Redesigning a minibinder against a GIY-YIG domain protein

The target was a GIY-YIG domain-containing protein from Pseudomonadota.

Target sequence: MELTMKNPTVENLKVLTQEFFSLHWNAVLLGSDYPEWSDIYEFTGSMPNHDKQGVYAFVKNGVVTYIGVGASSNGTGRYAGHGLGKRFQSYSKVVDGRHVPTDPRLVDAGAMITIGFKPEQSYLAYALEMFLIGKMSTEHNINRPSK

Starting binder sequence: MKFEEAKELAKDVIDLFEEKGLSEEEVESLREDLEEVVATNDVEELKDYIQYVLNDASPDADITQEEYEELKRRVQ

Folding the sequences together gives this model.
Amino acid sequence: MELTMKNPTVENLKVLTQEFFSLHWNAVLLGSDYPEWSDIYEFTGSMPNHDKQGVYAFVKNGVVTYIGVGASSNGTGRYAGHGLGKRFQSYSKVVDGRHVPTDPRLVDAGAMITIGFKPEQSYLAYALEMFLIGKMSTEHNINRPSK
Amino acid sequence: MKFEEAKELAKDVIDLFEEKGLSEEEVESLREDLEEVVATNDVEELKDYIQYVLNDASPDADITQEEYEELKRRVQ
């Protein structure tokens, strides 16, 4: 919907994600329990879905500012060591047992959310990322060549 | 660092995290992943995996900053 592309809220992200699953999630084959976006993560404890492959979003005051993917490039590799937790390390460091954002986009956002897939469904992460980026106008995804 | 040294360090790191309170479920998952990484027979994959474990599992265990920095240095 055109309105969701101009207002990249977390609510709109969730609506688009439900649209994606209504189009592409085969409940007969995959079951009816598709994943949901996590609660807001503000860098206390482990990142939600750190042990899964999936999609992440940087969030600033309820507005999605960047969307990315953490998944294996070969589709069948080591899913725990190639997923969201590994990708998150590109944007953060560990200090005194806590994750501290280092990427300026994440520092500015101040929070993030994630959605994680079971290992055998991790290929859906790439499709979901592309679907969301194609339908939302975020501050940092407008010009994907820099990804 | 040599492949066998990296392999032993990876095992020691996971053992330490278990000792420091990482859940049995996470430890099992890490050991299974290590088997796949070892099968690559690539020391750089092993070193990358150890760094991943240090960063991903530290919030869930009682690893001190001193322990973390020492292990990170040993992987280099």

Every structure and every verdict on binding below came from computation rather than experiment.

Design 1. The starting binder was the first running best, and p.Glu26Leu + p.Tyr52Phe + p.Asp60Leu made it less likely to bind, by the model. Binder Tyr52 had rested against target Ala80, Gly81, Gly85, Lys86 and Gln89, Asp60 had hydrogen-bonded to target Ser46, and Glu26 had grazed target His50. All three mutations removed polar groups, which may have mattered, but the variant could not be placed reliably on the target.

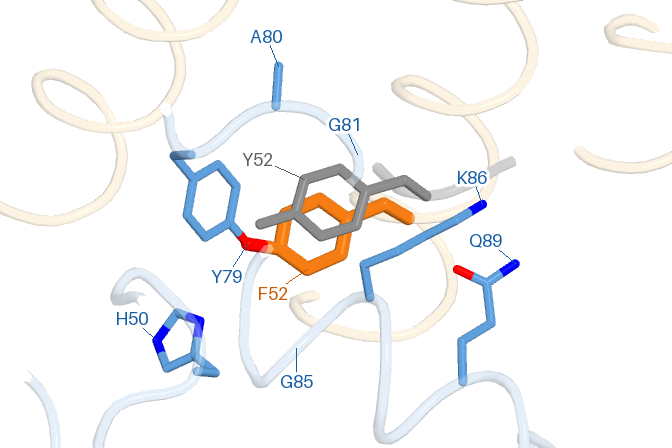
The binder mutation p.Tyr52Phe, with the old side chain in gray, the new one in orange, and target residues including Gly85, Lys86 and Gln89 in blue. The close-ups each come from a single predicted structure, whose polar contacts are dashed; some don't hold up in repeat predictions, and the text doesn't count them.

Design 2. The combination p.Glu45Met + p.Ser58Gly + p.Tyr68Trp was inferior to the running best by the score. Binder Glu45 had formed a salt bridge with target Arg78, while Tyr68 and, faintly, Ser58 had touched target Val94. Methionine cannot pair with a charge, and glycine can loosen a helix, though no dependable pose emerged to test either explanation.

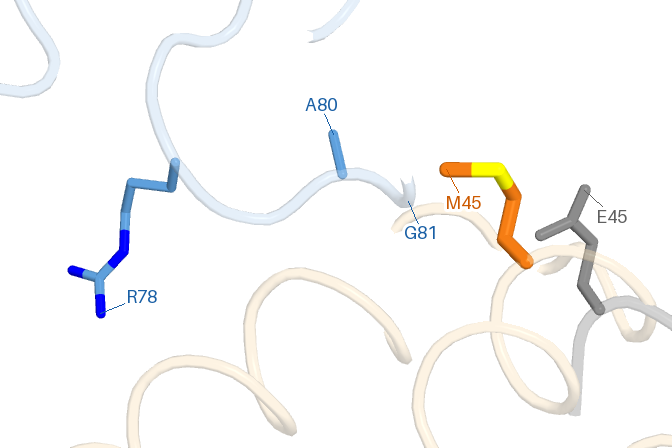
Binder p.Glu45Met beside target Arg78, Ala80 and Gly81.

Design 3. With p.Asp48Glu + p.Asp56Glu + p.Pro59Gln, the model rated binding less likely, so the start remained the running best. Binder Asp56 had hydrogen-bonded to target His50, Pro59 had sat against target Gly45 and His99, and Asp48 had brushed target Lys86. Longer, more flexible side chains may have fitted these spots poorly, but their contacts were unresolved.

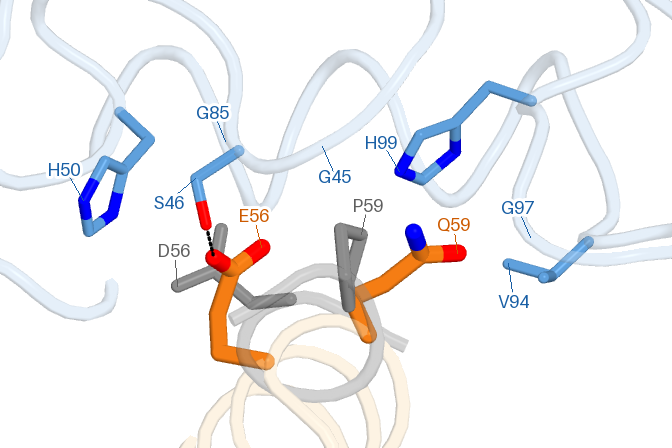
Binder p.Pro59Gln + p.Asp56Glu with target Gly45, His50 and His99.

Design 4. The pair p.Asn55Phe + p.Ala57Tyr, in binder helix 3, was far superior by the score and became the running best. Binder Asn55 had hydrogen-bonded to target Gln89 and touched Val94. Phe55 packed against target Phe88, Gln89, Ser92, Lys93, Val94 and His99, with a backbone hydrogen bond to His99. Tyr57 reached target His50, where alanine had made no lasting contact. Nearby hydrogen bonds shifted too: binder Tyr52 traded target Gln89 for His50, Asp56 traded target His50 for Ser46, and Glu45 gained target His82. The rings probably buried surface that smaller residues had left open, though neither was tested alone.

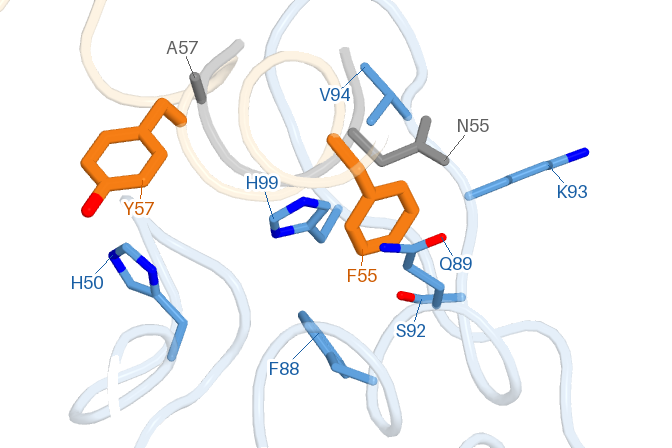
Binder p.Asn55Phe + p.Ala57Tyr among target His50, Phe88, Gln89, Val94 and His99.

Design 5. Adding p.Asp48Ala + p.Pro59Asp left the new running best far less likely to bind, by the model. Binder Asp48 had by now formed a salt bridge with target Lys86, and Pro59 had nestled against target Gly45, Ser46 and His99. The variant's placement was uncertain, but removing a charge pair and putting a charge into a packed spot were both plausible costs.

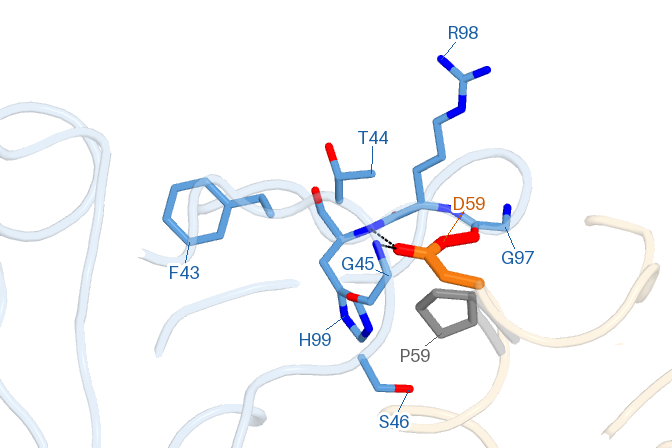
Binder p.Pro59Asp near target Gly45, Ser46 and His99.

Design 6. By the score, p.Val27Ala + p.Glu35Lys + p.Ser58Ala was superior, and all three mutations were carried forward. Binder Ala58 lay against target Val94, as serine had. Positions 27 and 35, in helix 2, made no consistent target contact before or after, although binder Val37 now met target Tyr79. Alanine favors helices and suits a nonpolar neighbor, but the contacts did not reveal which mutation helped.

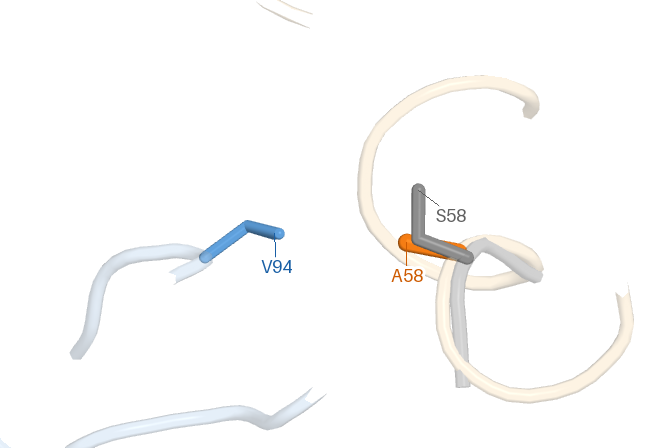
Binder p.Ser58Ala next to target Val94.

Design 7. The set p.Asp33Asn + p.Tyr52Phe + p.Phe55Leu was far inferior to the running best by the score, and it yielded no trustworthy pose. Binder Asp33 had only skimmed target Tyr79, so the other mutations were likelier causes. Phe52 lacked the hydroxyl with which tyrosine could hydrogen-bond to target His50, and Leu55 offered less surface to the patch around target Phe88 and Val94.

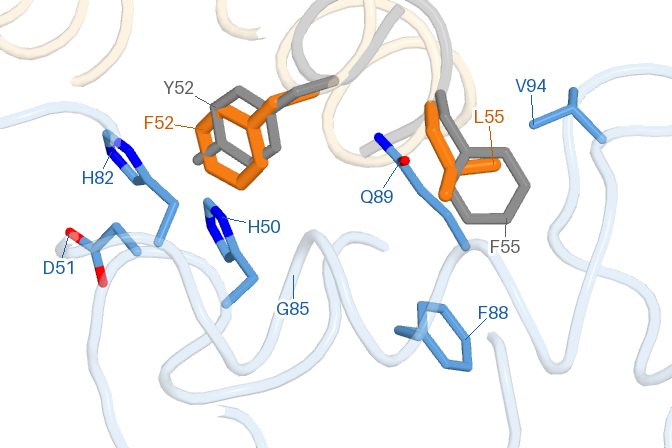
Binder p.Phe55Leu + p.Tyr52Phe with target His50, Phe88, Gln89 and Val94.

Design 8. The model judged p.Glu45Ile + p.Gln65Gly far less likely to bind. Binder Glu45 had hydrogen-bonded to target Tyr79 and His82, whereas Ile45 merely brushed Tyr79. In helix 4, Gln65 had hydrogen-bonded to the backbone of target Val94 and Asp96 and leaned on Val95, whereas Gly65 hardly reached Asp96. Losing polar anchors in two separate places probably explained the drop.

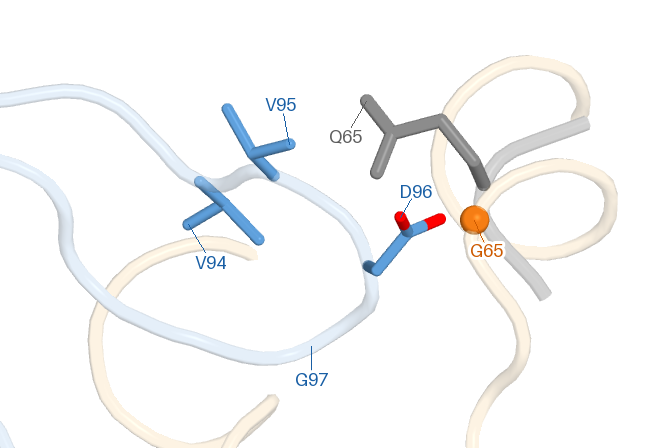
Binder p.Gln65Gly opposite target Val94, Val95 and Asp96.

Design 9. Next came p.Asp33Asn + p.Asp48Arg + p.Gln65Val, which was far inferior by the score. Binder Asp33 had made only glancing contact with target Tyr79, but Asp48 had paired with target Lys86, which arginine would be expected to repel. Valine also could not replace the hydrogen bonds from Gln65 to the target backbone. Both explanations stayed tentative, since the complex could not be modelled with confidence.

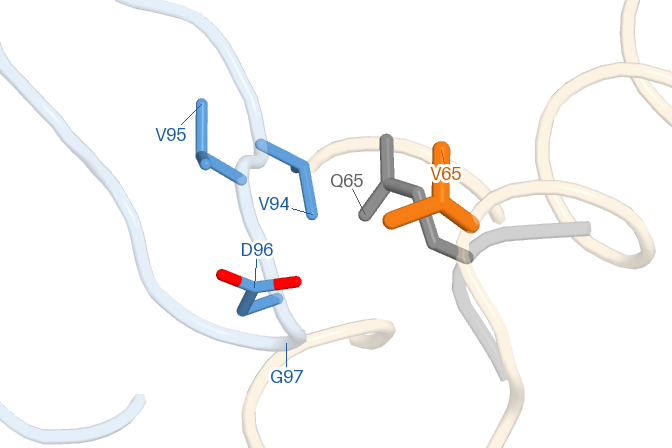
Binder p.Gln65Val alongside target Val94 through Gly97.

Design 10. Binding was far less likely, by the model, after p.Glu45Arg + p.Tyr68Asn. Binder Arg45 gave up glutamate's hydrogen bonds to target Tyr79 and His82 for a faint touch on Thr76. The smaller Asn68 lost tyrosine's packing against target Val94. Either the reversed charge or the missing ring could have been responsible.

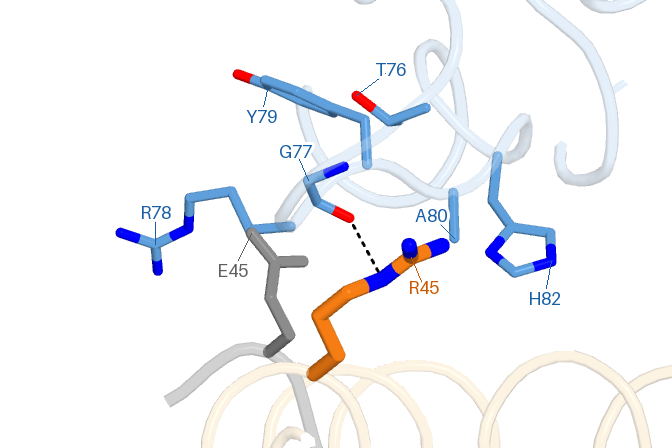
Binder p.Glu45Arg with target Thr76, Tyr79 and His82.

Design 11. The mutations p.Asp56Leu + p.Ala58Val + p.Gln65Val proved inferior by the score. Binder Leu56 still touched target His50 and Gly85 but lost the backbone hydrogen bond to Ser46. Val58 kept target Val94 and added Gly97, while Val65 rested on target Asp96 without glutamine's hydrogen bonds. The bonds from binder Glu45 to target His82 and from binder Tyr52 to target His50 also disappeared. New packing apparently did not repay the lost polar contacts.

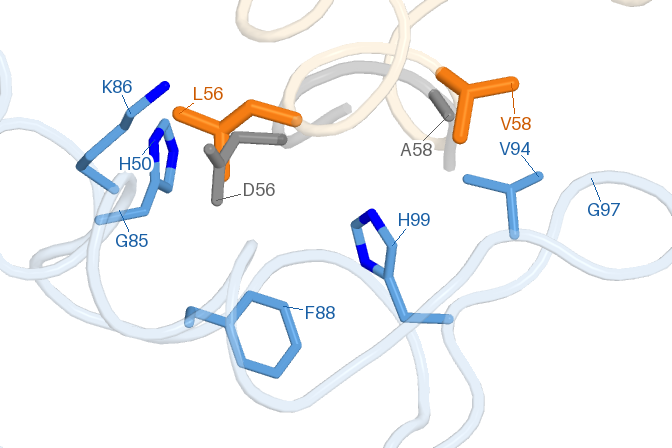
Binder p.Asp56Leu + p.Ala58Val near target His50, Gly85, Val94 and Gly97.

Design 12. Introducing p.Val37Ile + p.Phe55Leu made binding far less likely, by the model, and left the pose in doubt. Binder Val37 had packed against target Tyr79, and Phe55 had covered the patch around target Phe88, Val94 and His99. Leucine at 55 had also featured in design 7, suggesting that the flat ring mattered, although crowding by Ile37 could not be excluded.

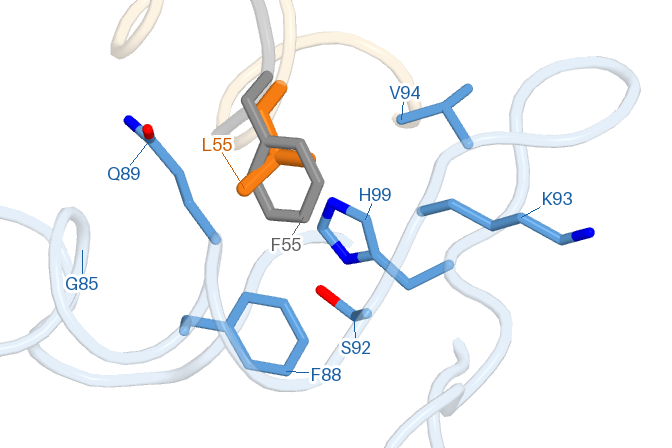
Binder p.Phe55Leu among target Phe88, Gln89, Val94 and His99.

Design 13. With p.Asp56Asn + p.Ala58Ile, the design was superior by the score and replaced design 6 as the running best. Binder Asn56 preserved aspartate's contacts with target Ser46, His50 and Gly85 and added a hydrogen bond to the Gly85 backbone, plausibly because an amide can donate one where a carboxylate cannot. Ile58 kept alanine's contact with target Val94 and extended to Gly97. Valine had done likewise in design 11, so the benefit may have come from the new bond, or from adding packing while polar contacts stayed intact.

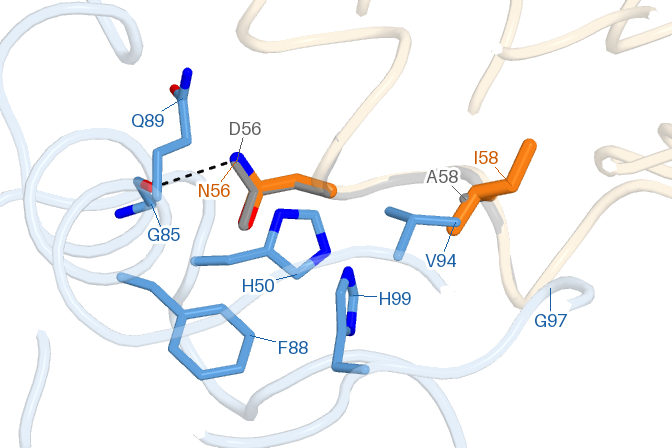
Binder p.Asp56Asn + p.Ala58Ile with target His50, Gly85, Val94 and Gly97.

Design 14. Against that running best, p.Tyr57Phe + p.Tyr68Ile was far inferior by the score. Binder Phe57 still lay against target His50, but Ile68 lost tyrosine's hold on target Val94. The hydrogen bonds from binder Gln65 to the target backbone vanished as well, as did a salt bridge between binder Asp33 and target Arg78. Tyr68 may have helped seat helix 4, though a role for the Tyr57 hydroxyl remained possible.

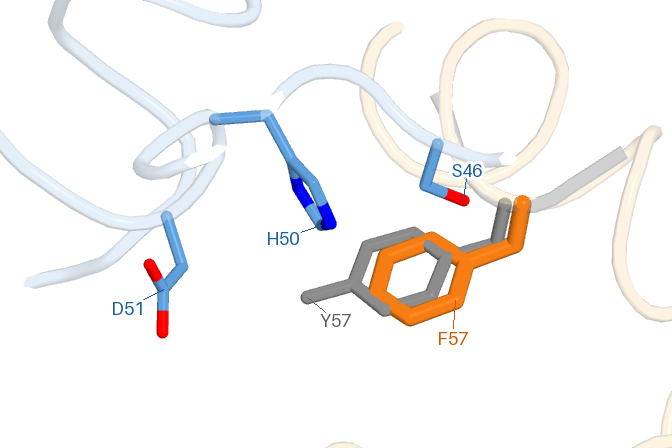
Binder p.Tyr57Phe beside target Ser46, His50 and Asp51.

Design 15. The variant carrying p.Phe55His + p.Pro59His was far less likely to bind, by the model, and had no convincing docked position. Binder Phe55 and Pro59 had both pressed against target His99, with proline also meeting target Gly45. Histidine is more polar than phenylalanine and bulkier than proline, so it may have suited neither site.

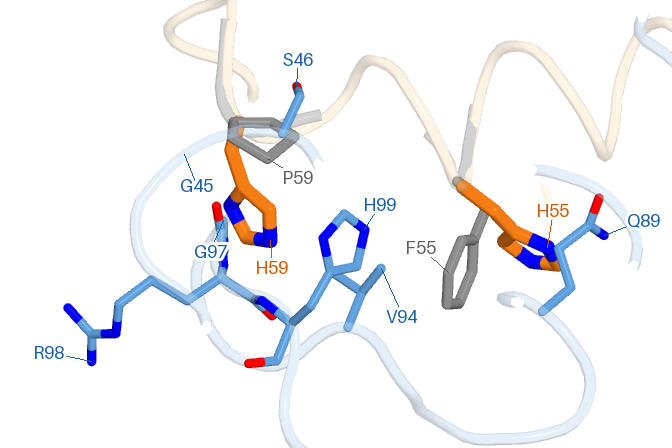
Binder p.Phe55His + p.Pro59His, laid onto the earlier design's pose, with target Gly45, Gln89, Val94 and His99.

Design 16. The score rated p.Tyr52Arg + p.Gln65Phe far inferior. Binder Tyr52 had hydrogen-bonded to both the side chain and backbone of target His50 and touched Gly85, whereas Arg52 lay against target Tyr79 instead. Phe65 only grazed target Val94, without glutamine's bonds to the Val94 and Asp96 backbone. Large side chains seemed to be poor substitutes for well-placed hydrogen bonds.

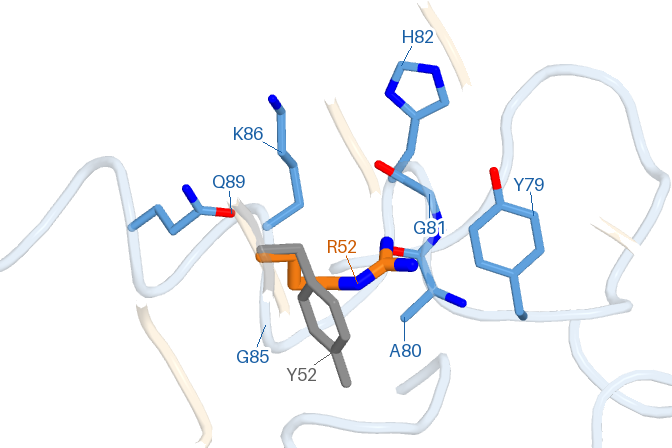
Binder p.Tyr52Arg near target Tyr79, His82 and Gly85.

The best design overall was design 13, which was far more likely to bind than the start, by the model, and had a confidently predicted interface. It carried p.Val27Ala + p.Glu35Lys + p.Asn55Phe + p.Asp56Asn + p.Ala57Tyr + p.Ser58Ile.

Final binder sequence: MKFEEAKELAKDVIDLFEEKGLSEEEAESLREDLKEVVATNDVEELKDYIQYVLFNYIPDADITQEEYEELKRRVQ

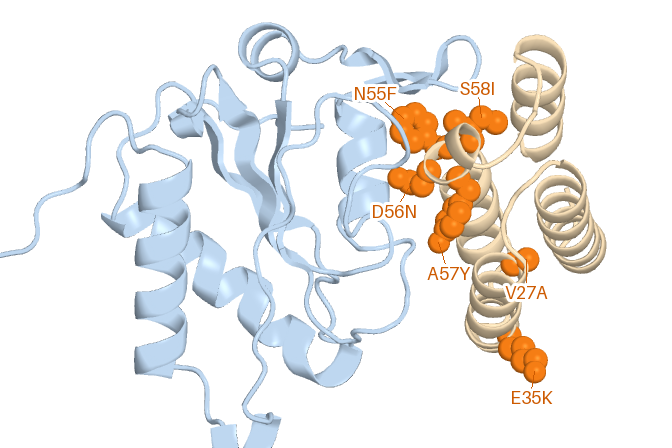
The whole final complex, with the target in pale blue, the binder in pale orange and the side chains that differ from the start as orange spheres.

The predictions favored a binder whose helix 3 carried the interface with aromatic rings: Phe55 against the patch around target Phe88, Val94 and His99, Tyr57 against target His50, and Tyr52 hydrogen-bonded to that same histidine. Beside them, the preferred design had an amide at 56 for the backbone of target Gly85, a nonpolar side chain at 58 for target Val94 and Gly97, and proline at 59 for target Gly45 and His99.

Around that center, the predictions favored keeping binder Gln65 to hydrogen-bond with the target backbone and Tyr68 to cover target Val94. Acidic binder residues met the target's basic and polar ones: Glu45 at His82, Asp48 at Lys86, and Asp33 and Glu36 at Arg78.

Designs fared worse when they put leucine or histidine at 55, removed or reversed the charge at 45 or 48, or replaced Tyr52, Pro59, Gln65 or Tyr68. Because mutations always came in groups, each preference was an inference, but together they pointed toward adding packing at the center while preserving the hydrogen bonds and charge pairs around it.